# Changes to a minibinder against a cupin domain protein

The target is a cupin type-2 domain-containing protein from Nostocales.

Target sequence: MSKGLVISSNKGRRYEYAPNEQITFMLSGADTFGQLDLAENEFGYLGGLPIHIHLQQDEIHYILKGQLRYQIGEETFETKSGDCVYIPKGTPHAWINLQQETARIIAILTPGGSEGFFQTMSSLPAEKTDSQSLAKLAEDYGTEIVGPPLAVSLGLLENNLH

Starting binder sequence: MKEKELKEFLKNGKLVQRKGDFYLYEDKDGNLYAYYAEEGLLIDEDDDLEFVEYDDDIDDELYERIKRYFRIALAFYNMFEDK

Structure prediction before any mutation:
């Protein structure tokens, strides 16, 4: 049984797991008797996870700053500061920041247990990183990667050079 | 590598992923490259530096992180290249 605690804003466990994206775990399953993870997650321009499914976890986002476009199932949603997003387990989802300003959210996953995924992602040796290994890592954390990042699927990539 | 030479190289390539200052390019022969605009780095699929825009040595920790990002982006690309 965990005792109550306060995590100072600058004392979370930070993982830089992808370009222009980072996550800071304030609480994880170990802190909450397995009940939830709570993290701050930041997404720069065109940041956002690829389309994926959590098989066992519900996911909640509270938008602290900026704007994010979400795909949840087959529906698209625009969000802004103060909005709350609920993503039930088993639902394909992704999001993307289409603004130059960095977006920031509170992410909650319940039940907890996802910190190890981001810790591993942020420390993988380059030589051990391929499609099979990444899919296996996701699977170990109850996650299926089922589609590309939204910048790809939305056709937002263009060569701006003449 | 000079900025002009880099621009000509990237102009002929296909941009296949982007996150902020990170770019994943495919050249006309299908080879993949990561370009990190802030650092002026272009890295090929063997994690070899192809171009650098400045003389300064790259911090080892930063370089390993950038290579990891490239491999992650490449892994996602390869998962879905055939749809």
């Amino acid at each position: 049984m965990s005792k109550g605690l306060v995590i100072s804003s600058n004392k979370g466990r930070r993982y830089e797991y992808a370009p222009n994206e980072q996550i800071t775990f304030m609480l994880s399953g170990a802190d909450t008797f397995g009940q939830l993870d709570l993290a701050e997650n930041e997404f720069g321009y065109l940041g956002g996870l690829p389309i994926h499914i959590h098989l066992q976890q519900d996911e909640i986002h509270y938008i602290l700053k900026g704007q994010l476009r979400y795909q949840i199932g087959e529906e698209t949603f625009e969000t802004k500061s103060g909005d709350c997003v609920y993503i039930p387990k088993g639902t394909p989802h992704a999001w993307i920041n289409l603004q130059q300003e960095t977006a920031r959210i509170i992410a909650i996953l319940t039940p907890g247990g996802s910190e190890g995924f981001f810790q591993t992602m942020s420390s993988l040796p380059a030589e051990k990183t391929d499609s099979q290994s990444l899919a296996k890592l996701a699977e170990d954390y109850g996650t299926e990667i089922v589609g590309p990042p939204l910048a790809v699927s939305l056709g937002l990539l263009e060569n701006n050079l003449h | 590598m000079k900025e002009k030479e880099l621009k000509e190289f990237l102009k002929n390539g296909k941009l296949v992923q982007r996150k902020g200052d990170f770019y994943l390019y495919e050249d006309k022969d299908g080879n993949l490259y990561a370009y990190y605009a802030e650092e002026g780095l272009l890295i090929d699929e063997d994690d070899d530096l192809e171009f650098v825009e400045y003389d300064d040595d790259i911090d080892d920790e930063l370089y390993e992180r950038i290579k990891r990002y490239f491999r992650i982006a490449l892994a996602f690309y390869n998962m879905f290249e055939d749809k």

All structures and binding outcomes here are computed predictions, not laboratory measurements.

## Gln17Ser and Lys19Ser

In the binder's first strand, Gln17 grazes target Leu157, while Lys19 forms a salt bridge with target Glu21. Modelling serine at both positions suggests essentially unchanged binding, so the starting design remains the template. Ser19 gives up the salt bridge but hydrogen-bonds to the target's Pro19 backbone, which may compensate.

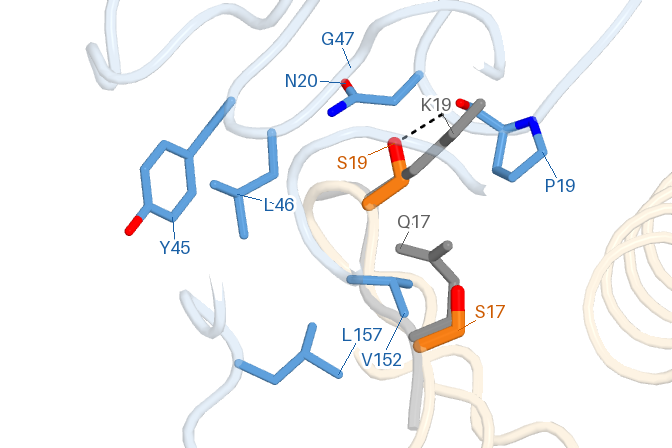
Gln17Ser and Lys19Ser near target Pro19, Tyr45 and Leu157, with old side chains gray, new ones orange and target residues blue. Each close-up shows one of several predicted models, with close polar atoms joined by dashes; only those that persist from model to model count as bonds in the text.

## Arg65Glu, Ile72Asp and Phe76Asn

Along the binder's second helix, Arg65 pairs with target Glu16, Ile72 meets target Met121, and Phe76 rests against target Pro50, Leu134 and Ile145. The changes render the binder far less potent in prediction, with no reliable placement. Like charges probably repel at Glu16, and polar groups suit the hydrophobic patch poorly.

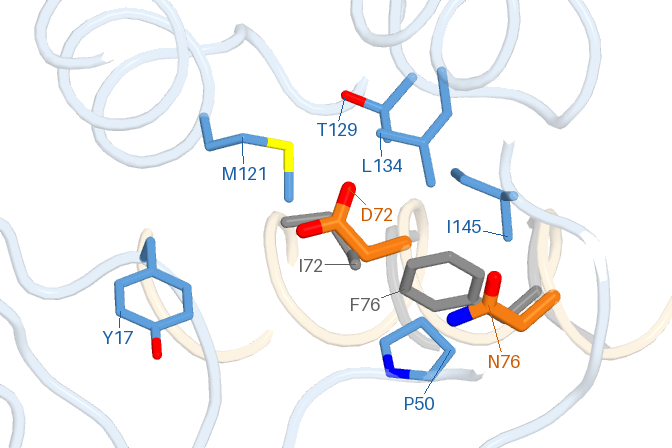
Ile72Asp and Phe76Asn, overlaid on the template's pose, near target Pro50, Met121 and Leu134.

## Lys7Pro, Arg18Lys and Phe80Ser

Binder Lys7 has no steady contact, Arg18 lies against target Tyr45 and Leu46, and Phe80 covers target Ile145 through Pro148. The modelled candidate is seemingly a much weaker binder, and its position is uncertain. Proline may disrupt the first helix, and serine cannot replace a broad nonpolar ring.

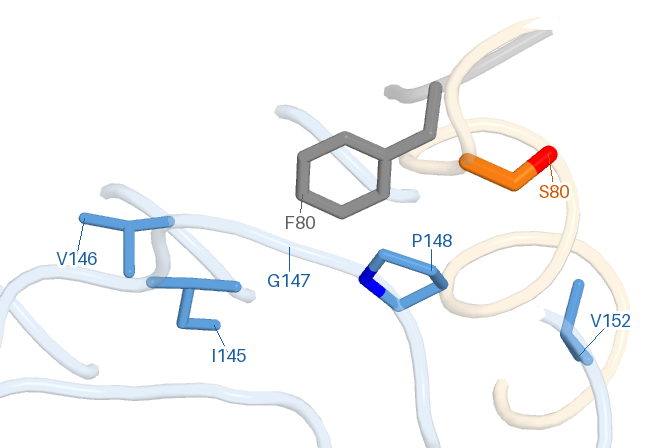
Phe80Ser beside target Ile145, Val146, Gly147 and Pro148.

## Lys19His, Lys67Asn and Arg71Ala

Binder Lys19 pairs with target Glu21, Lys67 brushes target Ala126, and Arg71 contacts target Ala126 and Thr129. Versus the template, this candidate is predicted to bind far worse and finds no dependable pose. Removing three positive charges may matter against this acidic target, although serine was tolerated at 19.

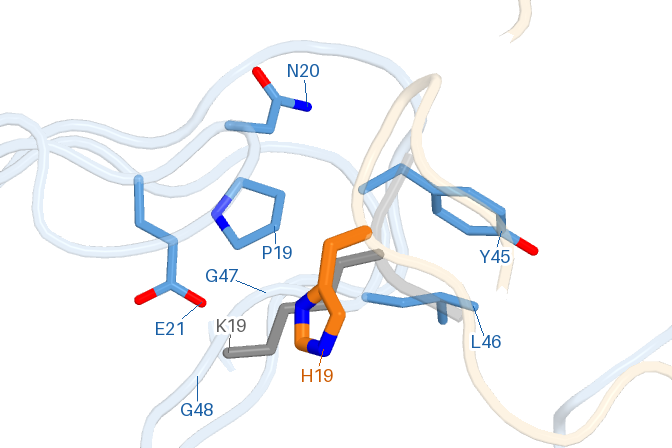
Lys19His near target Glu21, Gly47 and Gly48.

## Phe22Arg and Ile72Ala

Binder Phe22, in the second strand, sits against target Pro19, and Ile72 against target Met121. Modelling the pair suggests much poorer binding, without a trustworthy complex. Both changes remove hydrophobic surface, a likely cause that cannot be assigned to either alone.

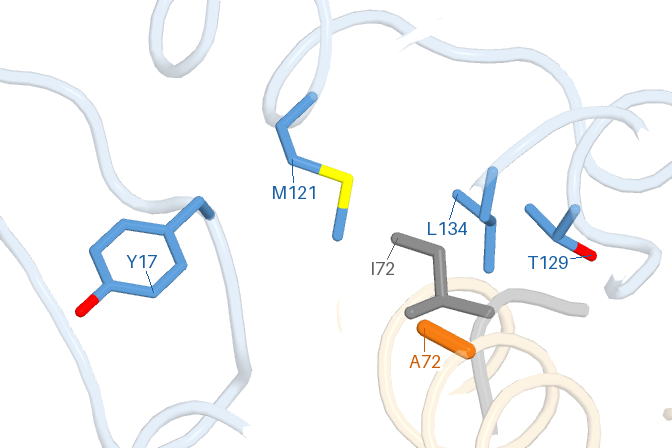
Ile72Ala near target Tyr17, Met121 and Leu134.

## Lys11Met, Gly13Ser, Tyr69Asn and Arg71Phe

The backbones of binder Lys11 and Gly13 hydrogen-bond to target Asn159. Tyr69 lies across target Glu16, Ala18 and Pro19, and Arg71 meets target Ala126 and Thr129. The changes render predicted binding far weaker and the placement unresolved. Losing the Tyr69 ring is one plausible reason.

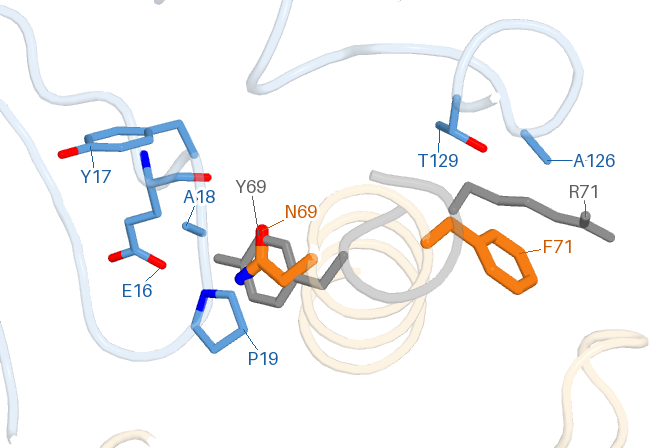
Tyr69Asn and Arg71Phe near target Glu16, Pro19, Ala126 and Thr129.

## Leu10Val, Tyr69Trp and Ala75Gln

Binder Leu10 contacts target Asn159 and Leu161, Tyr69 covers target Ala18 and Pro19, and Ala75 fits against target Asp130, Ser131 and Leu134. The modelled variant appears to be a far weaker binder, with no credible pose. The larger side chains at 69 and 75 may crowd a close fit.

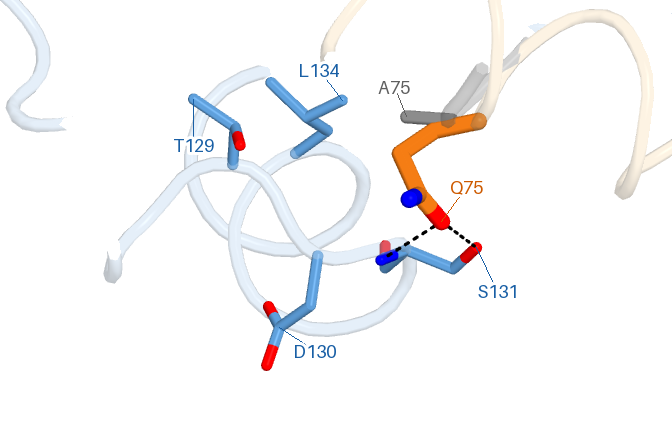
Ala75Gln beside target Asp130, Ser131 and Leu134.

## Arg68Trp, Phe76Ile and Met79Tyr

Binder Arg68 hydrogen-bonds to the backbone of target Met121 and Ser122. Phe76 and Met79 share target Leu134 and Ile145. Against the template, the candidate is expected to bind much worse and cannot be placed reliably. Rigid rings at 68 and 79 may fit poorly where flexible chains served.

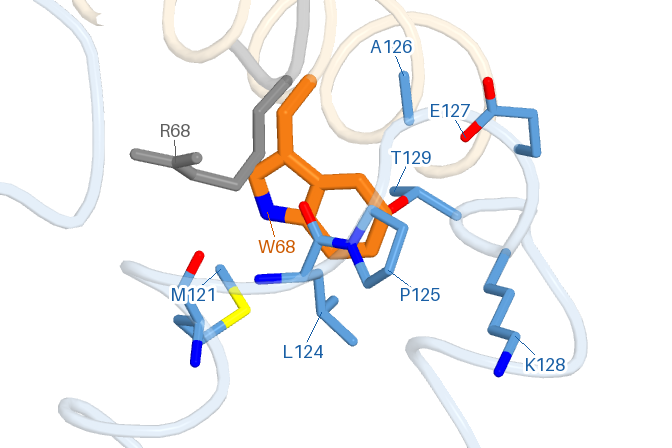
Arg68Trp, overlaid on the template's pose, near target Met121, Leu124 and Ala126.

## Asp47Leu and Phe76Ile

Binder Asp47, in a loop, grazes target Ala126, while Phe76 contacts target Pro50, Leu134 and Ile145. Modelling these changes suggests better binding, and the candidate becomes the template. Ile76 keeps Pro50 and Leu134, and binder Arg71 gains a hydrogen bond to the target's Thr129 backbone. Leu47 touches only lightly, but removing an acid near target Glu127 may help. Ile76 alone seems unlikely to explain the previous candidate's loss.

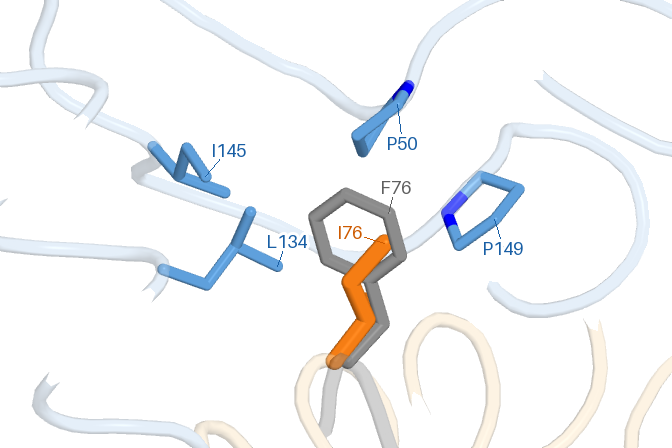
Phe76Ile among target Pro50, Leu134, Ile145 and Pro149.

## Glu3Tyr, Arg18Gln and Tyr25Phe

Binder Glu3 has no steady contact, Arg18 rests on target Tyr45 and Leu46, and Tyr25 just reaches target Leu161. The changes render the binder more potent in prediction, and all are carried forward. Tyr3 remains off the interface and Gln18 keeps only Leu46. Phe25 now settles against target Asn159 and Leu161, perhaps more easily without a hydroxyl group.

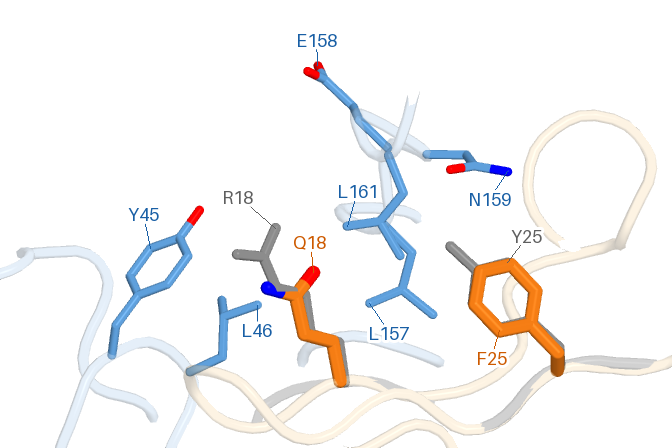
Arg18Gln and Tyr25Phe near target Tyr45, Leu46, Asn159 and Leu161.

## Phe25Leu and Leu47His

Binder Phe25 contacts target Asn159 and Leu161, and Leu47 brushes target Ala126. The modelled candidate is seemingly a weaker binder, so the template stands. Neither new residue holds a steady contact. Leucine probably lacks the ring's reach, although binder Leu6 picks up target Leu161.

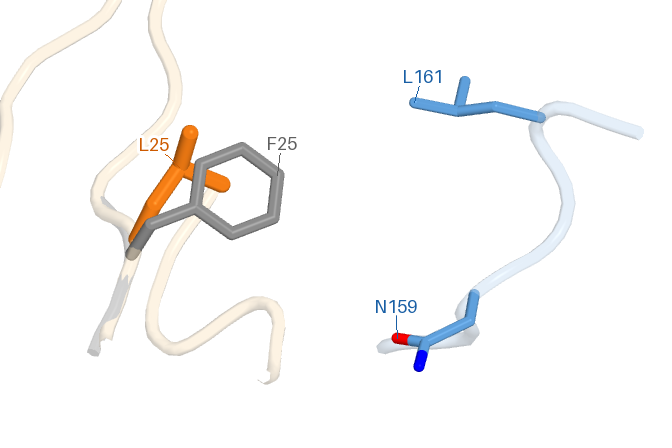
Phe25Leu near target Asn159 and Leu161.

## Lys7Arg, Leu15Tyr, Arg68Lys and Asn78Gln

Binder Lys7 and Asn78 graze target His162 and Ser131, respectively. Leu15 rests on target Leu157, and Arg68 runs along target Ser122 through Leu124. Versus the template, the candidate is predicted to bind far worse. Lys68 makes backbone hydrogen bonds but loses arginine's packing. Tyr15 shifts to target Asn159 and Leu161, possibly displacing binder Phe25, which loses Leu161.

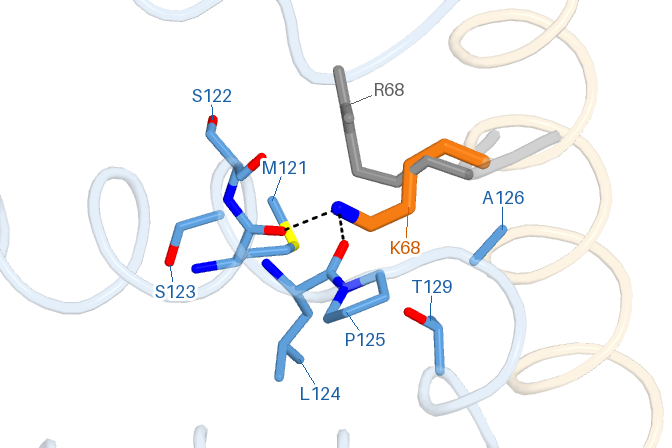
Arg68Lys beside target Met121, Ser122, Ser123 and Leu124.

## Leu47Lys, Arg68Val, Arg71His and Phe80Ala

Binder Leu47 lies near target Ala126, Arg68 and Arg71 hydrogen-bond to the target backbone at Ser122 and Thr129, and Phe80 covers target Ile145 through Pro148. Modelling suggests much poorer binding and yields no reliable arrangement. Shortening three interface side chains probably removes too much contact.

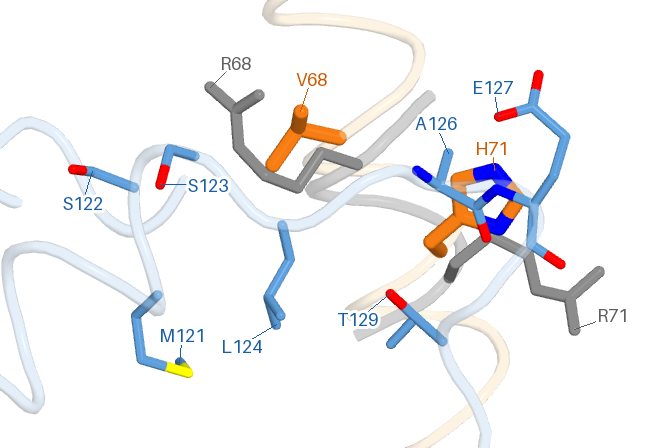
Arg68Val and Arg71His, overlaid on the template's pose, near target Ser122, Ala126 and Thr129.

## Lys4Ser, Leu32Tyr, Arg65Lys and Ala73Met

Binder Lys4, Leu32 and Ala73 have no steady contacts, and Arg65 now only grazes target Glu16. The changes render predicted binding stronger, making this the new template. Lys65 forms a salt bridge with Glu16, and Met73 reaches target Pro19, while Ser4 and Tyr32 stay clear. Either new contact could contribute, apparently outweighing small losses at binder Tyr69 and Ala75.

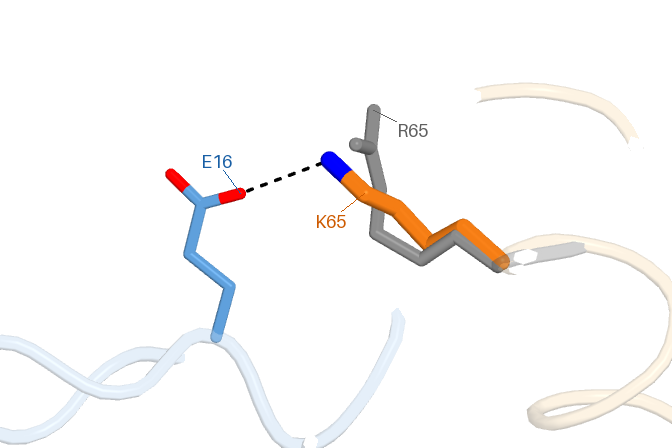
Arg65Lys beside target Glu16.

## Leu10Ala and Arg71Ala

Binder Leu10 hydrogen-bonds through its backbone to target Asn159, and Arg71 contacts target Ala126 and Thr129. The modelled variant appears to be a weaker binder and is not kept. Ala71 retains both contacts. Ala10 touches target Leu161, but binder positions 10, 13 and 25 all lose Asn159, suggesting that leucine helps hold this region together.

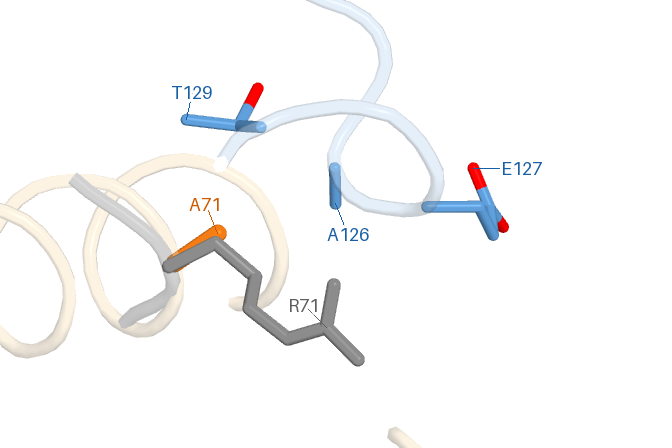
Arg71Ala near target Ala126, Glu127 and Thr129.

## Gln17Asp, Tyr36Asp and Ile43Val

Binder Gln17 rests on target Pro149, while the strand residues Tyr36 and Ile43 have no steady contacts. Compared with the template, the candidate is expected to bind far worse. Asp17 only skims the target, and binder Lys19 and Tyr69 lose some packing. These modest shifts hardly explain the drop; the changes at 36 and 43 may disturb the binder's own fold.

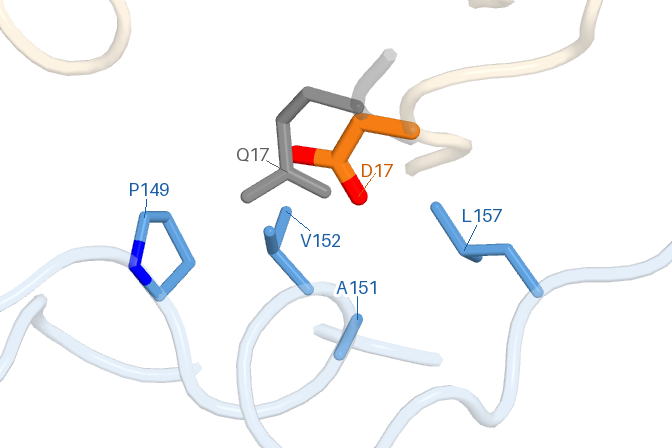
Gln17Asp near target Pro149, Ala151, Val152 and Leu157.

## Gln17Asp, Arg71Ala and Asn78Leu

Binder Gln17 contacts target Pro149, Arg71 meets target Ala126 and Thr129, and Asn78 brushes target Ser131. Modelling suggests about the same binding, and the template is retained. Asp17 moves onto target Val152, while Ala71 and Leu78 keep their predecessors' contacts. This tolerance points to Leu10Ala, and to Tyr36Asp or Ile43Val, as likelier causes of the two preceding losses.

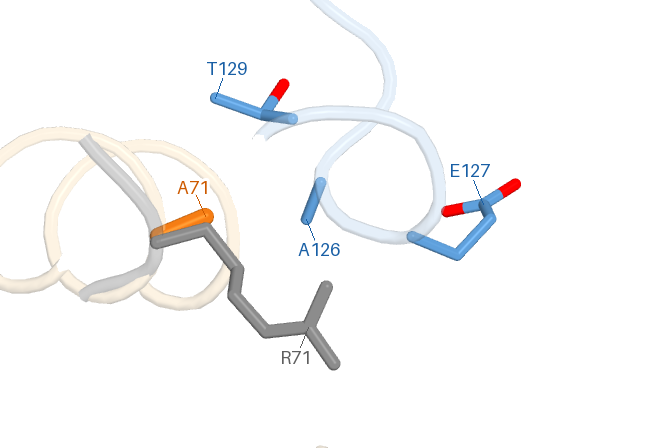
Arg71Ala with target Ala126, Glu127 and Thr129.

## The final design

The best design carries Glu3Tyr, Lys4Ser, Arg18Gln, Tyr25Phe, Leu32Tyr, Asp47Leu, Arg65Lys, Ala73Met and Phe76Ile. It is predicted to bind far better than the starting design, with a confidently modelled interface.

Final binder sequence: MKYSELKEFLKNGKLVQQKGDFYLFEDKDGNYYAYYAEEGLLIDEDLDLEFVEYDDDIDDELYEKIKRYFRIMLAIYNMFEDK

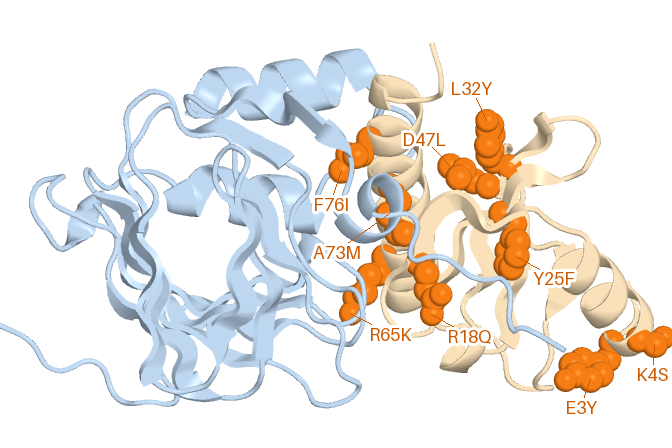
The final complex, with the target pale blue, the binder pale orange and changed side chains as orange spheres.

## What the predictions favor

The binder's second helix carries most of the interface. The predictions favor hydrophobic Ile72, Ile76, Met79 and Phe80 against target Met121, Pro50, Leu134 and Ile145 through Pro148, with a small alanine at 75. Binder Phe22, Tyr69 and Met73 surround target Pro19. Lys65 supplies a positive charge for target Glu16, and Arg68 offers both packing and hydrogen bonding at target Ser122.

A second patch holds target Asn159 and Leu161, where the models favor binder Leu10, Leu15 and Phe25. Binder positions 17, 19, 71 and 78 appear more tolerant.

The predictions disfavor small or polar replacements at binder positions 72 and 80, a polar residue at 76, extra bulk at 69, 75 or 79, and loss of Arg68. Because every candidate combines changes, these preferences are inferences rather than isolated effects.